The target is a BrnT family toxin from Pseudomonadota.

Target sequence: MAITFDPKKRAITLKERSIDFATDAAKVFAGKTATFTSEQPGHGEVREVTVGWLGDRVVMMVWTQRGDDRHVISMRYCHAGDEKKLLERFKQT

Starting nanobody binder, numbered sequentially along its chain: DVQLVESGGGLVQPGGSLRLSCAASESILDDDDMAWYRQGPGEQRELVAVIFEGDAAWYADSVKGRFTISRDNAKNMVYLLMSNLRPEDTAVYYCNRLDAKPWGQGTQVTVSS

Predicted starting complex, target first:
Amino acid sequence: MAITFDPKKRAITLKERSIDFATDAAKVFAGKTATFTSEQPGHGEVREVTVGWLGDRVVMMVWTQRGDDRHVISMRYCHAGDEKKLLERFKQT
Amino acid sequence: DVQLVESGGGLVQPGGSLRLSCAASESILDDDDMAWYRQGPGEQRELVAVIFEGDAAWYADSVKGRFTISRDNAKNMVYLLMSNLRPEDTAVYYCNRLDAKPWGQGTQVTVSS
């Protein structure tokens, strides 16, 4: 399993959010997560939404499976106070 | 707080389609999770769909495969395309940021033969 991404999106996300797809996506997948499938493919692919942890902060990650690889589309920190609601709302996936 | 105005509701036959619109008074940011809710007669308001960053969406089981949420942040608009409508979809539909207040007036959808 490898992490892939658009290099331009990686650069913007790192600059604006201090999250690096290249190193931080694997950290999120390695921890406790809740994932649901989005049935609204933005680019003709089914997208997955994972809520998990980066350090002590909750993050939301949108990605798609490409063969054995996980292609990361976006990552962001969740707002403080929202993390419990998000985990509870979507944990059934 | 962002003001949100819902429109596009109406009376439609079972199997029909409607597109609901939600106009925001201020910019909708990419990381704003936007949602549609509905409240049927005598029912509590329920979450119907959420659109997240990256064109990802969540749908309640009762509407999966029939409803599509979308947004156009350049126009400050959120949409709900409803297809194959059923009488149980009859409700006032509300748009908001996920878990936010206050509520707008909503837009009435009535599915009846």

None of these binders has been made or assayed, so every structure and every effect on binding is a prediction.

The first mutant, G54K in the binder's CDR2, is predicted to boost binding. Gly54 offers only a backbone hydrogen bond to the target's Arg47. Lysine keeps that bond and lays its side chain against the target's Ile73 and Ser74, though it brings a positive charge near the target's Lys9. Elsewhere, the binder's Asp31 and Asp55 gain backbone hydrogen bonds to the target's His79 and Gln40, respectively, while the binder's Glu53 leaves Ser74. The added contacts seem to outweigh the repulsion. This mutant becomes the parent, the design on which further swaps are made.

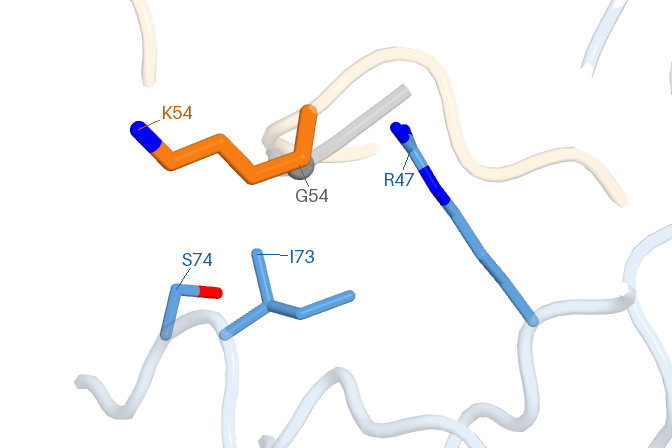
G54K, with the old residue in gray, the new one in orange and the target's Arg47, Ile73 and Ser74 in blue. Each close-up shows one of several predicted models, with close polar atoms joined by dashes; the description keeps to bonds found in a majority of the models.

Combining K54A with A100S in CDR3 is expected to enhance affinity. Ala54 retains the bond to the target's Arg47, rests its methyl group on the target's Val62 instead of Ile73 and Ser74, and puts no charge near Lys9. Next door, the binder's Asp55 trades its backbone bond for side-chain hydrogen bonds to the target's Gln40 and His43, and also lies against the histidine. Binder position 100 makes no lasting contact as either alanine or serine. That makes position 54 the likelier source of the gain, but the swaps are not tested separately. Both pass into the new parent.

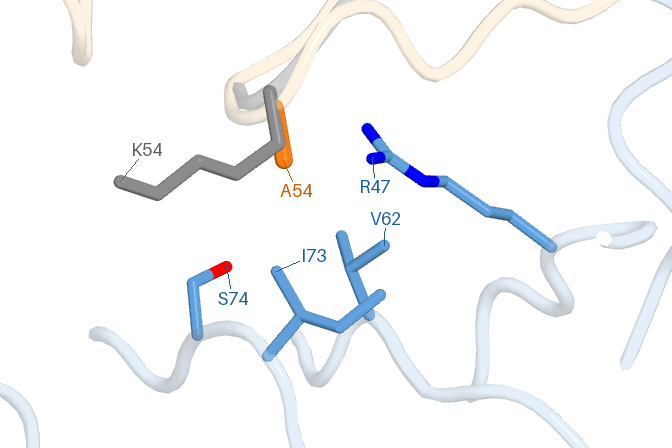
K54A beside the target's Arg47, Val62, Ile73 and Ser74.

The CDR2 pair E53K and W58M is predicted to diminish binding sharply. The binder's Glu53 forms a salt bridge with the target's Arg17 and leans on Arg76, whereas lysine reaches only the target's Ser74. Met58 still meets the target's Phe36 and Phe90, as tryptophan does, but the binder's Phe52 loses both rings and Ala54 loses its bond to the target's Arg47. Reversing a charge beside two arginines is a plausible cause, although the smaller side chain at 58 may share the blame. Neither swap is kept.

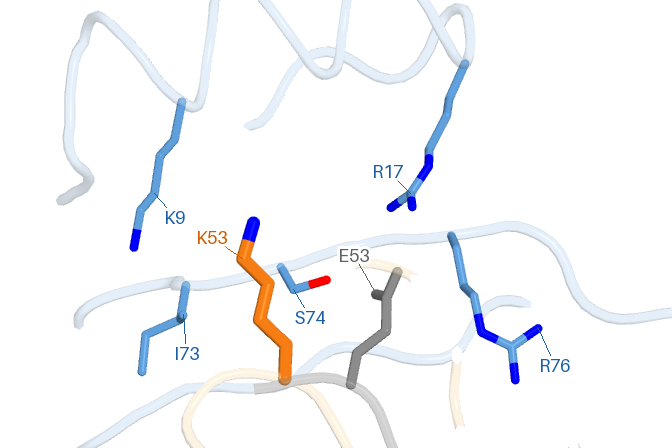
E53K among the target's Lys9, Arg17, Ile73, Ser74 and Arg76.

D33R, in CDR1, is computed to be unfavorable. The binder's Asp33 makes a salt bridge with the target's Arg76, and the swap turns that attraction into a meeting of two positive charges. Other binder acids form new bridges, Glu53 to Arg76 and Asp31 to the target's Arg17, but apparently cannot compensate, and Asp31 loses its bond to the target's His79. The parent keeps Asp33.

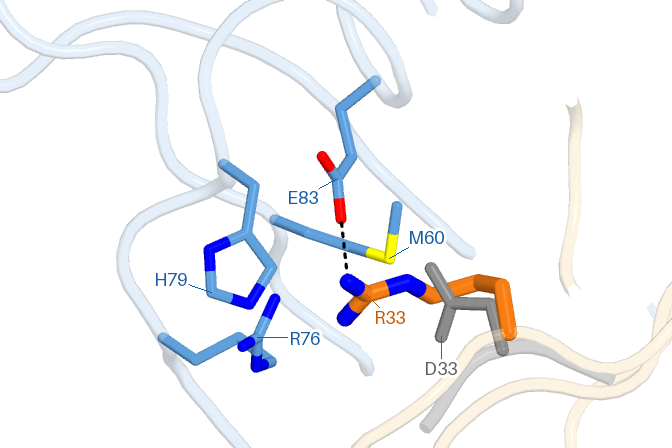
D33R near the target's Met60, Arg76, His79 and Glu83.

The calculation favors F52Y, which adds a hydroxyl to a CDR2 ring. Phe52 sits against the target's Phe36, Met60 and Phe90; tyrosine keeps the first two, and its hydroxyl finds no steady hydrogen bond to the target. The contacts at this position therefore do not explain the gain, which may come from small adjustments around it. The binder's Asp31 settles against the target's His79, Asp55 regains its backbone bond to the target's Gln40, and Trp58 shifts from the target's Phe90 to Thr93. The binder's Asp99 also escapes the like charge of the target's Asp82, while Glu53 slips off the target's Arg76. Tyr52 is carried forward in the new parent.

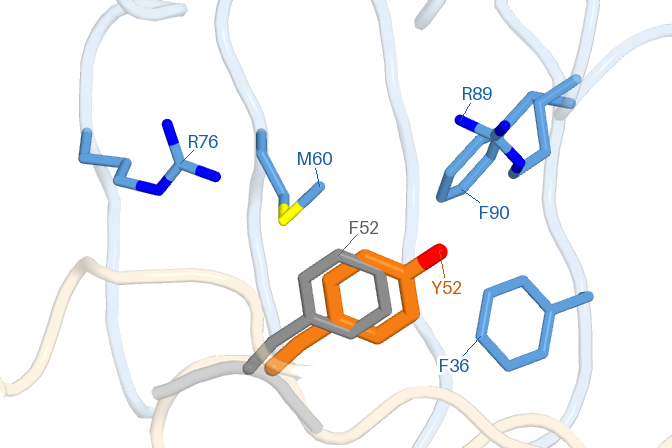
F52Y with the target's Phe36, Met60, Arg76, Arg89 and Phe90.

L29K, in CDR1, is predicted to be tolerated, with essentially no change. Neither leucine nor lysine holds a contact with the target, which probably explains why adding a charge here matters so little. The only difference is a new touch between the binder's Ala54 and the target's Ile73. The parent stays as it is.

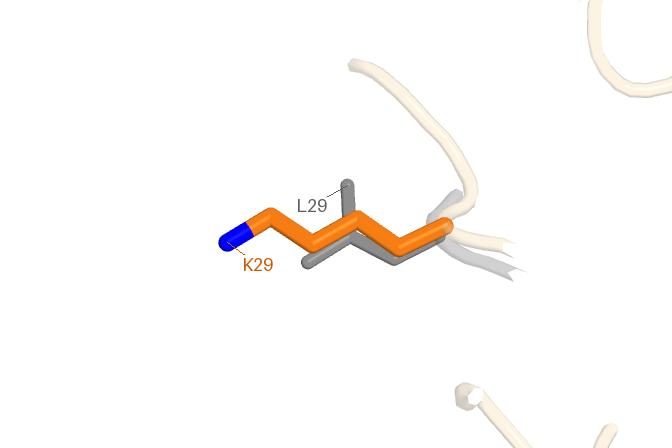
L29K, with no target residue close enough to draw.

Removing a CDR3 side chain with K101G is likewise computed to be neutral. Binder position 101 has no stable partner on the target before or after, so the lysine appears to add little to the interface. The swap is not adopted.

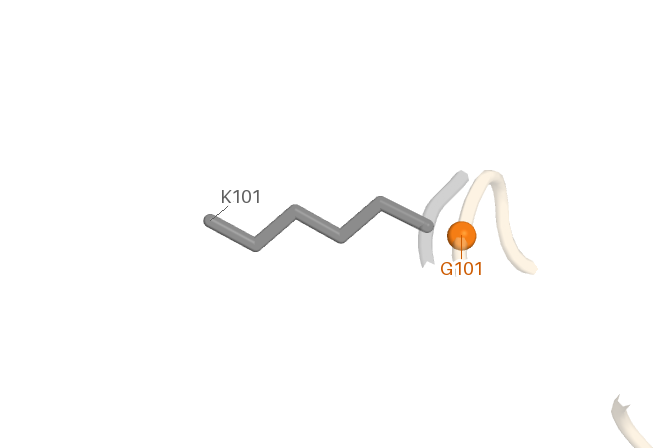
K101G, with no part of the target near enough to show.

A56F, in CDR2, is strongly disfavored by the calculation. The parent's Ala56 fits against Val62, on a strand of the target. Phenylalanine instead meets the target's Val49 and Met60, and the whole binder docks differently. A hydrophobic surface can look like an invitation to add bulk, but this spot seems to have too little room for a ring. Alanine stays.

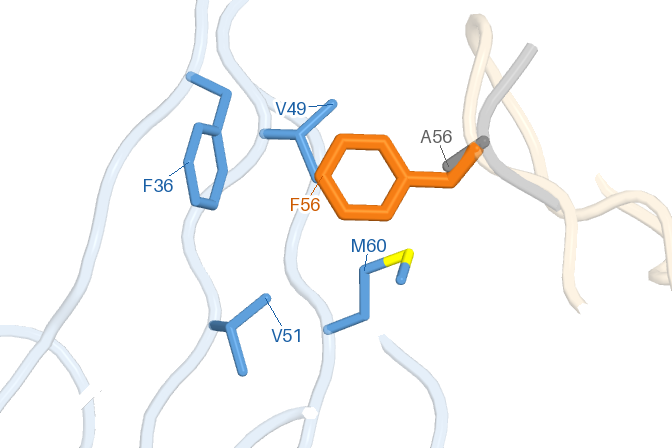
A56F near the target's Phe36, Val49, Val51 and Met60, with the old binder laid onto the new pose.

Together, A56L and W58I are expected to reduce affinity greatly. In the parent, Ala56 touches the target's Val62, and Trp58 spreads its broad ring over the target's Phe36 and Thr93. The mutant yields no reliable binding pose, so its contacts cannot be read. Crowding at 56 and lost aromatic surface at 58 are both possible causes, and the pair is dropped.

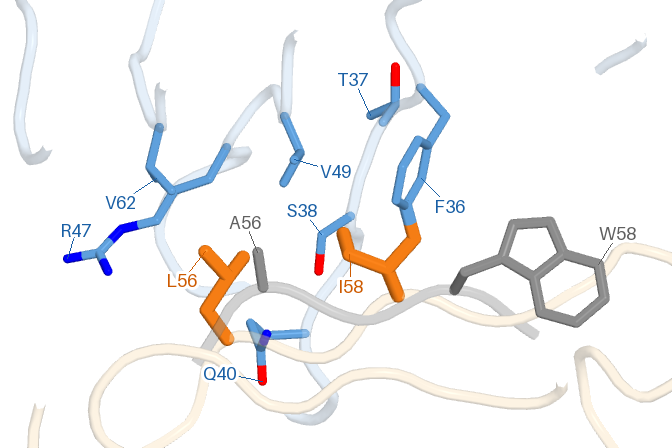
A56L and W58I, with the target's Phe36, Ser38, Gln40, Arg47, Val49 and Val62.

The mutant carrying D33G and E53V is predicted to be severely damaging. It removes two binder acids at once, Asp33 from its salt bridge with the target's Arg76 and Glu53 from its bridge with Arg17. Neither glycine nor valine can pair with a charge, and the model no longer places the binder with confidence. The result suggests that these bridges help anchor the complex, without showing which matters more. Both acids remain in the parent.

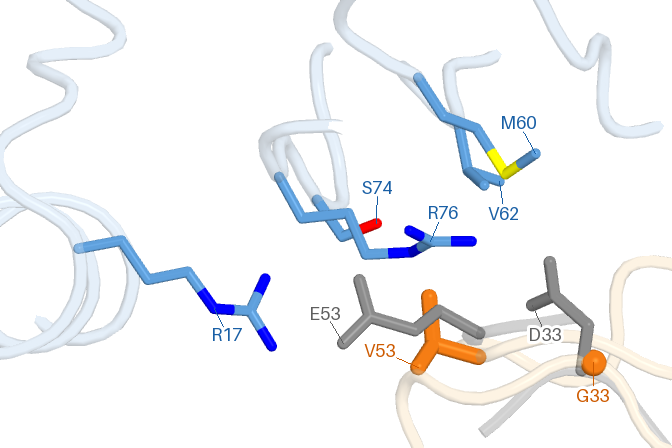
E53V and D33G laid onto the parent's pose, near the target's Arg17, Met60, Val62, Ser74 and Arg76.

Y52P is computed to be highly unfavorable. The binder's Tyr52 covers the target's Phe36 and Met60, and with proline no dependable pose emerges. Proline lacks the flat aromatic face and also restricts the backbone, so it may both uncover this patch and distort CDR2. The swap is discarded.

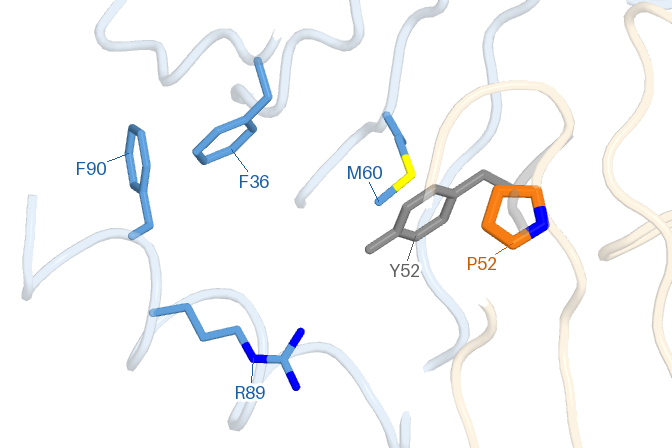
Y52P near the target's Phe36, Met60, Arg89 and Phe90.

Y52D is also predicted to diminish binding steeply, again leaving the pose uncertain. Aspartate spares the backbone proline's constraint, but offers a short, charged group to the target's nonpolar Phe36 and Met60. Since phenylalanine and tyrosine both sit well here, the loss of the aromatic ring is the simplest explanation for both results. The parent retains Tyr52.

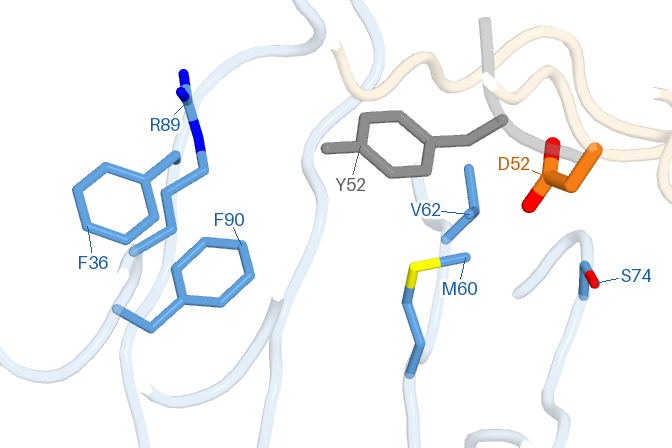
Y52D with the target's Phe36, Met60, Val62, Ser74, Arg89 and Phe90.

The calculation heavily disfavors the CDR1 pair D31Y and D33E. The binder's Asp31 lies against the target's His79 and makes a backbone hydrogen bond to it; tyrosine gives up both contacts and rests on the target's Arg17. Glu33 preserves the salt bridge to the target's Arg76. Farther off, the binder's Asp55 loses the target's His43, and Trp58 loses the target's Thr93. The disturbance thus reaches CDR2, though this mutant alone cannot assign it to either swap. Neither is retained.

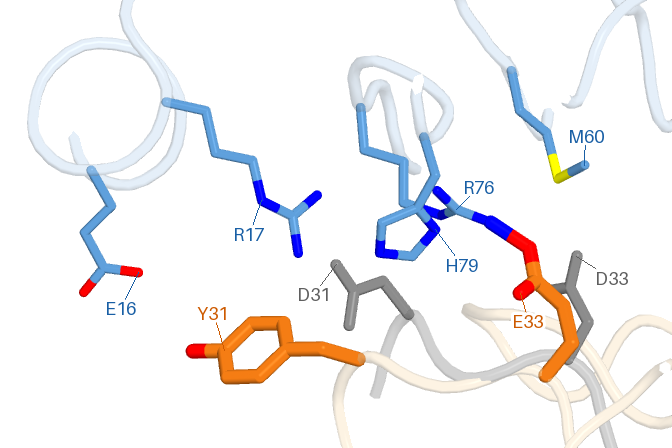
D31Y and D33E beside the target's Glu16, Arg17, Met60, Arg76 and His79.

Pairing A56L with L98I in CDR3 is predicted to be very damaging. The parent's Ala56 contacts the target's Val62, and its Leu98 lies along the target's Arg89, but the mutant has no trustworthy pose to compare. Isoleucine only moves the branch point of leucine, while the swap at 56 adds three carbons where space already seems scarce. Suspicion falls mainly on position 56, and the parent is unchanged.

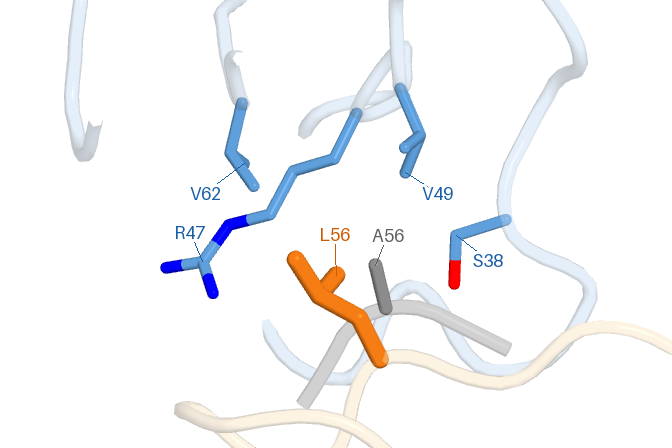
A56L near the target's Ser38, Arg47, Val49 and Val62.

On its own, D33E is expected to reduce affinity by a wide margin. Glutamate still bridges to the target's Arg76, yet the binder's Asp31 no longer lies against the target's His79, and Asp55 loses its hold on the target's His43. The extra methylene may force the binder to shift in order to keep the bridge. Matching the charge is evidently not enough, and this swap could account for the loss seen alongside D31Y. Asp33 stays.

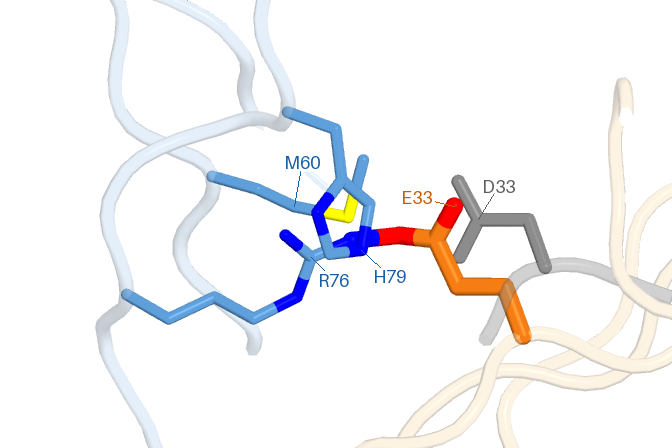
D33E with the target's Met60, Arg76 and His79.

A56L alone is computed to be strongly unfavorable. Once leucine replaces the methyl group that rests on the target's Val62, the binder has no well-defined pose. This agrees with the crowding inferred for phenylalanine. It is also sufficient to explain both double mutants containing A56L, which therefore say little about W58I or L98I. The parent keeps Ala56.

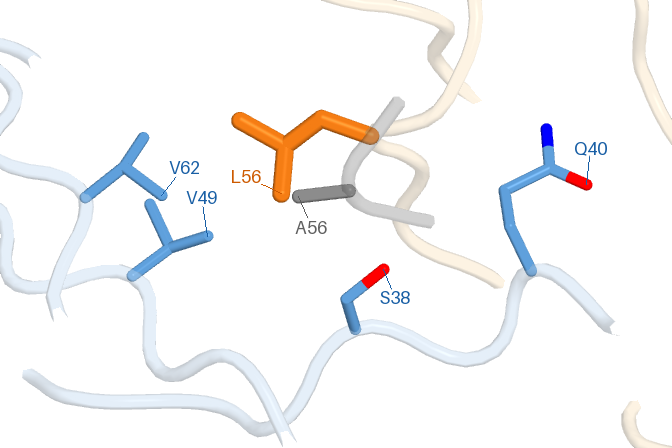
A56L among the target's Ser38, Gln40, Val49 and Val62.

A54E is predicted to diminish binding. Glutamate preserves alanine's contacts with the target's Arg47 and Val62, reaches Ile73 and Ser74, and forms a salt bridge with the target's Lys9. The binder's Leu47 and Trp58 also pick up the target's Arg89. However, the binder's Asp55 loses the target's His43, Asp31 stops lying against the target's His79, and Asp99 approaches the like-charged Asp82 of the target. A long side chain at 54 seems to win local contacts at the cost of fit elsewhere, and the swap is not kept.

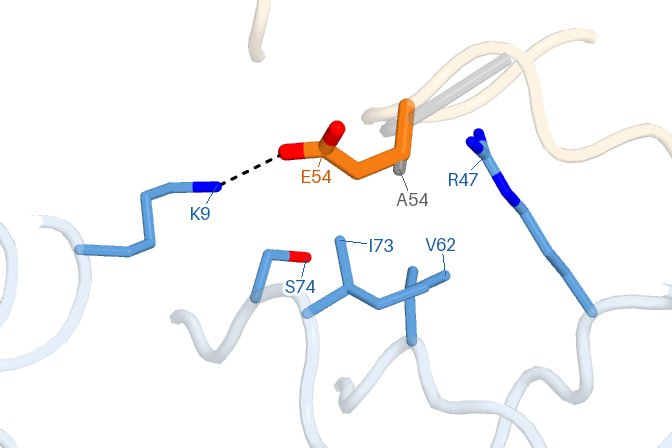
A54E with the target's Lys9, Arg47, Val62, Ile73 and Ser74.

The best design overall carries F52Y, G54A and A100S. It is predicted to bind far better than the starting nanobody, with a confidently modelled interface.

Final sequence: DVQLVESGGGLVQPGGSLRLSCAASESILDDDDMAWYRQGPGEQRELVAVIYEADAAWYADSVKGRFTISRDNAKNMVYLLMSNLRPEDTAVYYCNRLDSKPWGQGTQVTVSS

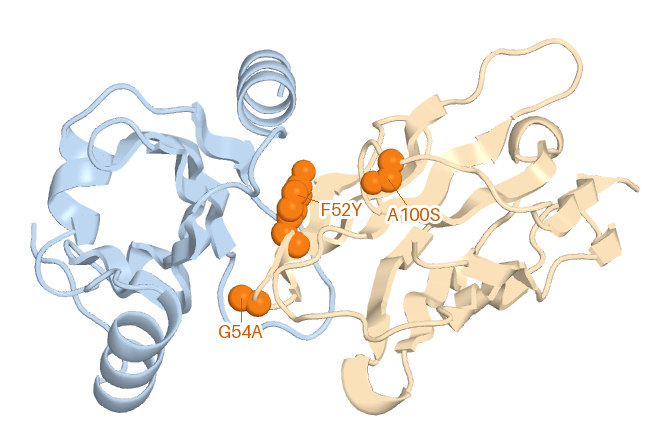
The final complex, with the target in pale blue, the binder in pale orange and the side chains that differ from the start as orange spheres.

The predictions favor a binder that grips this target mainly through CDR2, supported by acids in CDR1. Binder position 52 needs an aromatic ring over the target's Phe36 and Met60, with tyrosine preferred. Positions 54 and 56 do best with alanine against the target's Val62, and 56 appears especially short of space. Position 33 calls for aspartate specifically, paired with the target's Arg76. Glu53, paired with the target's Arg17, and Trp58, on the target's Phe36 and Thr93, look worth keeping, although neither is changed alone.

Around this core, the binder's Asp55, Ala57, Tyr59 and framework Ile69 hydrogen-bond to the target loop holding Ser38, Gln40 and His43. The binder's Asp31 meets the target's His79, while Leu98 and Asp99 engage the target's Arg89. Binder positions 29 and 101 accept the swaps tried with little effect. The calculations argue against bulk at 56, proline or aspartate at 52, positive charge facing the target's Arg17 and Arg76, and longer acids at 33 or 54, which can make a salt bridge yet loosen the fit elsewhere.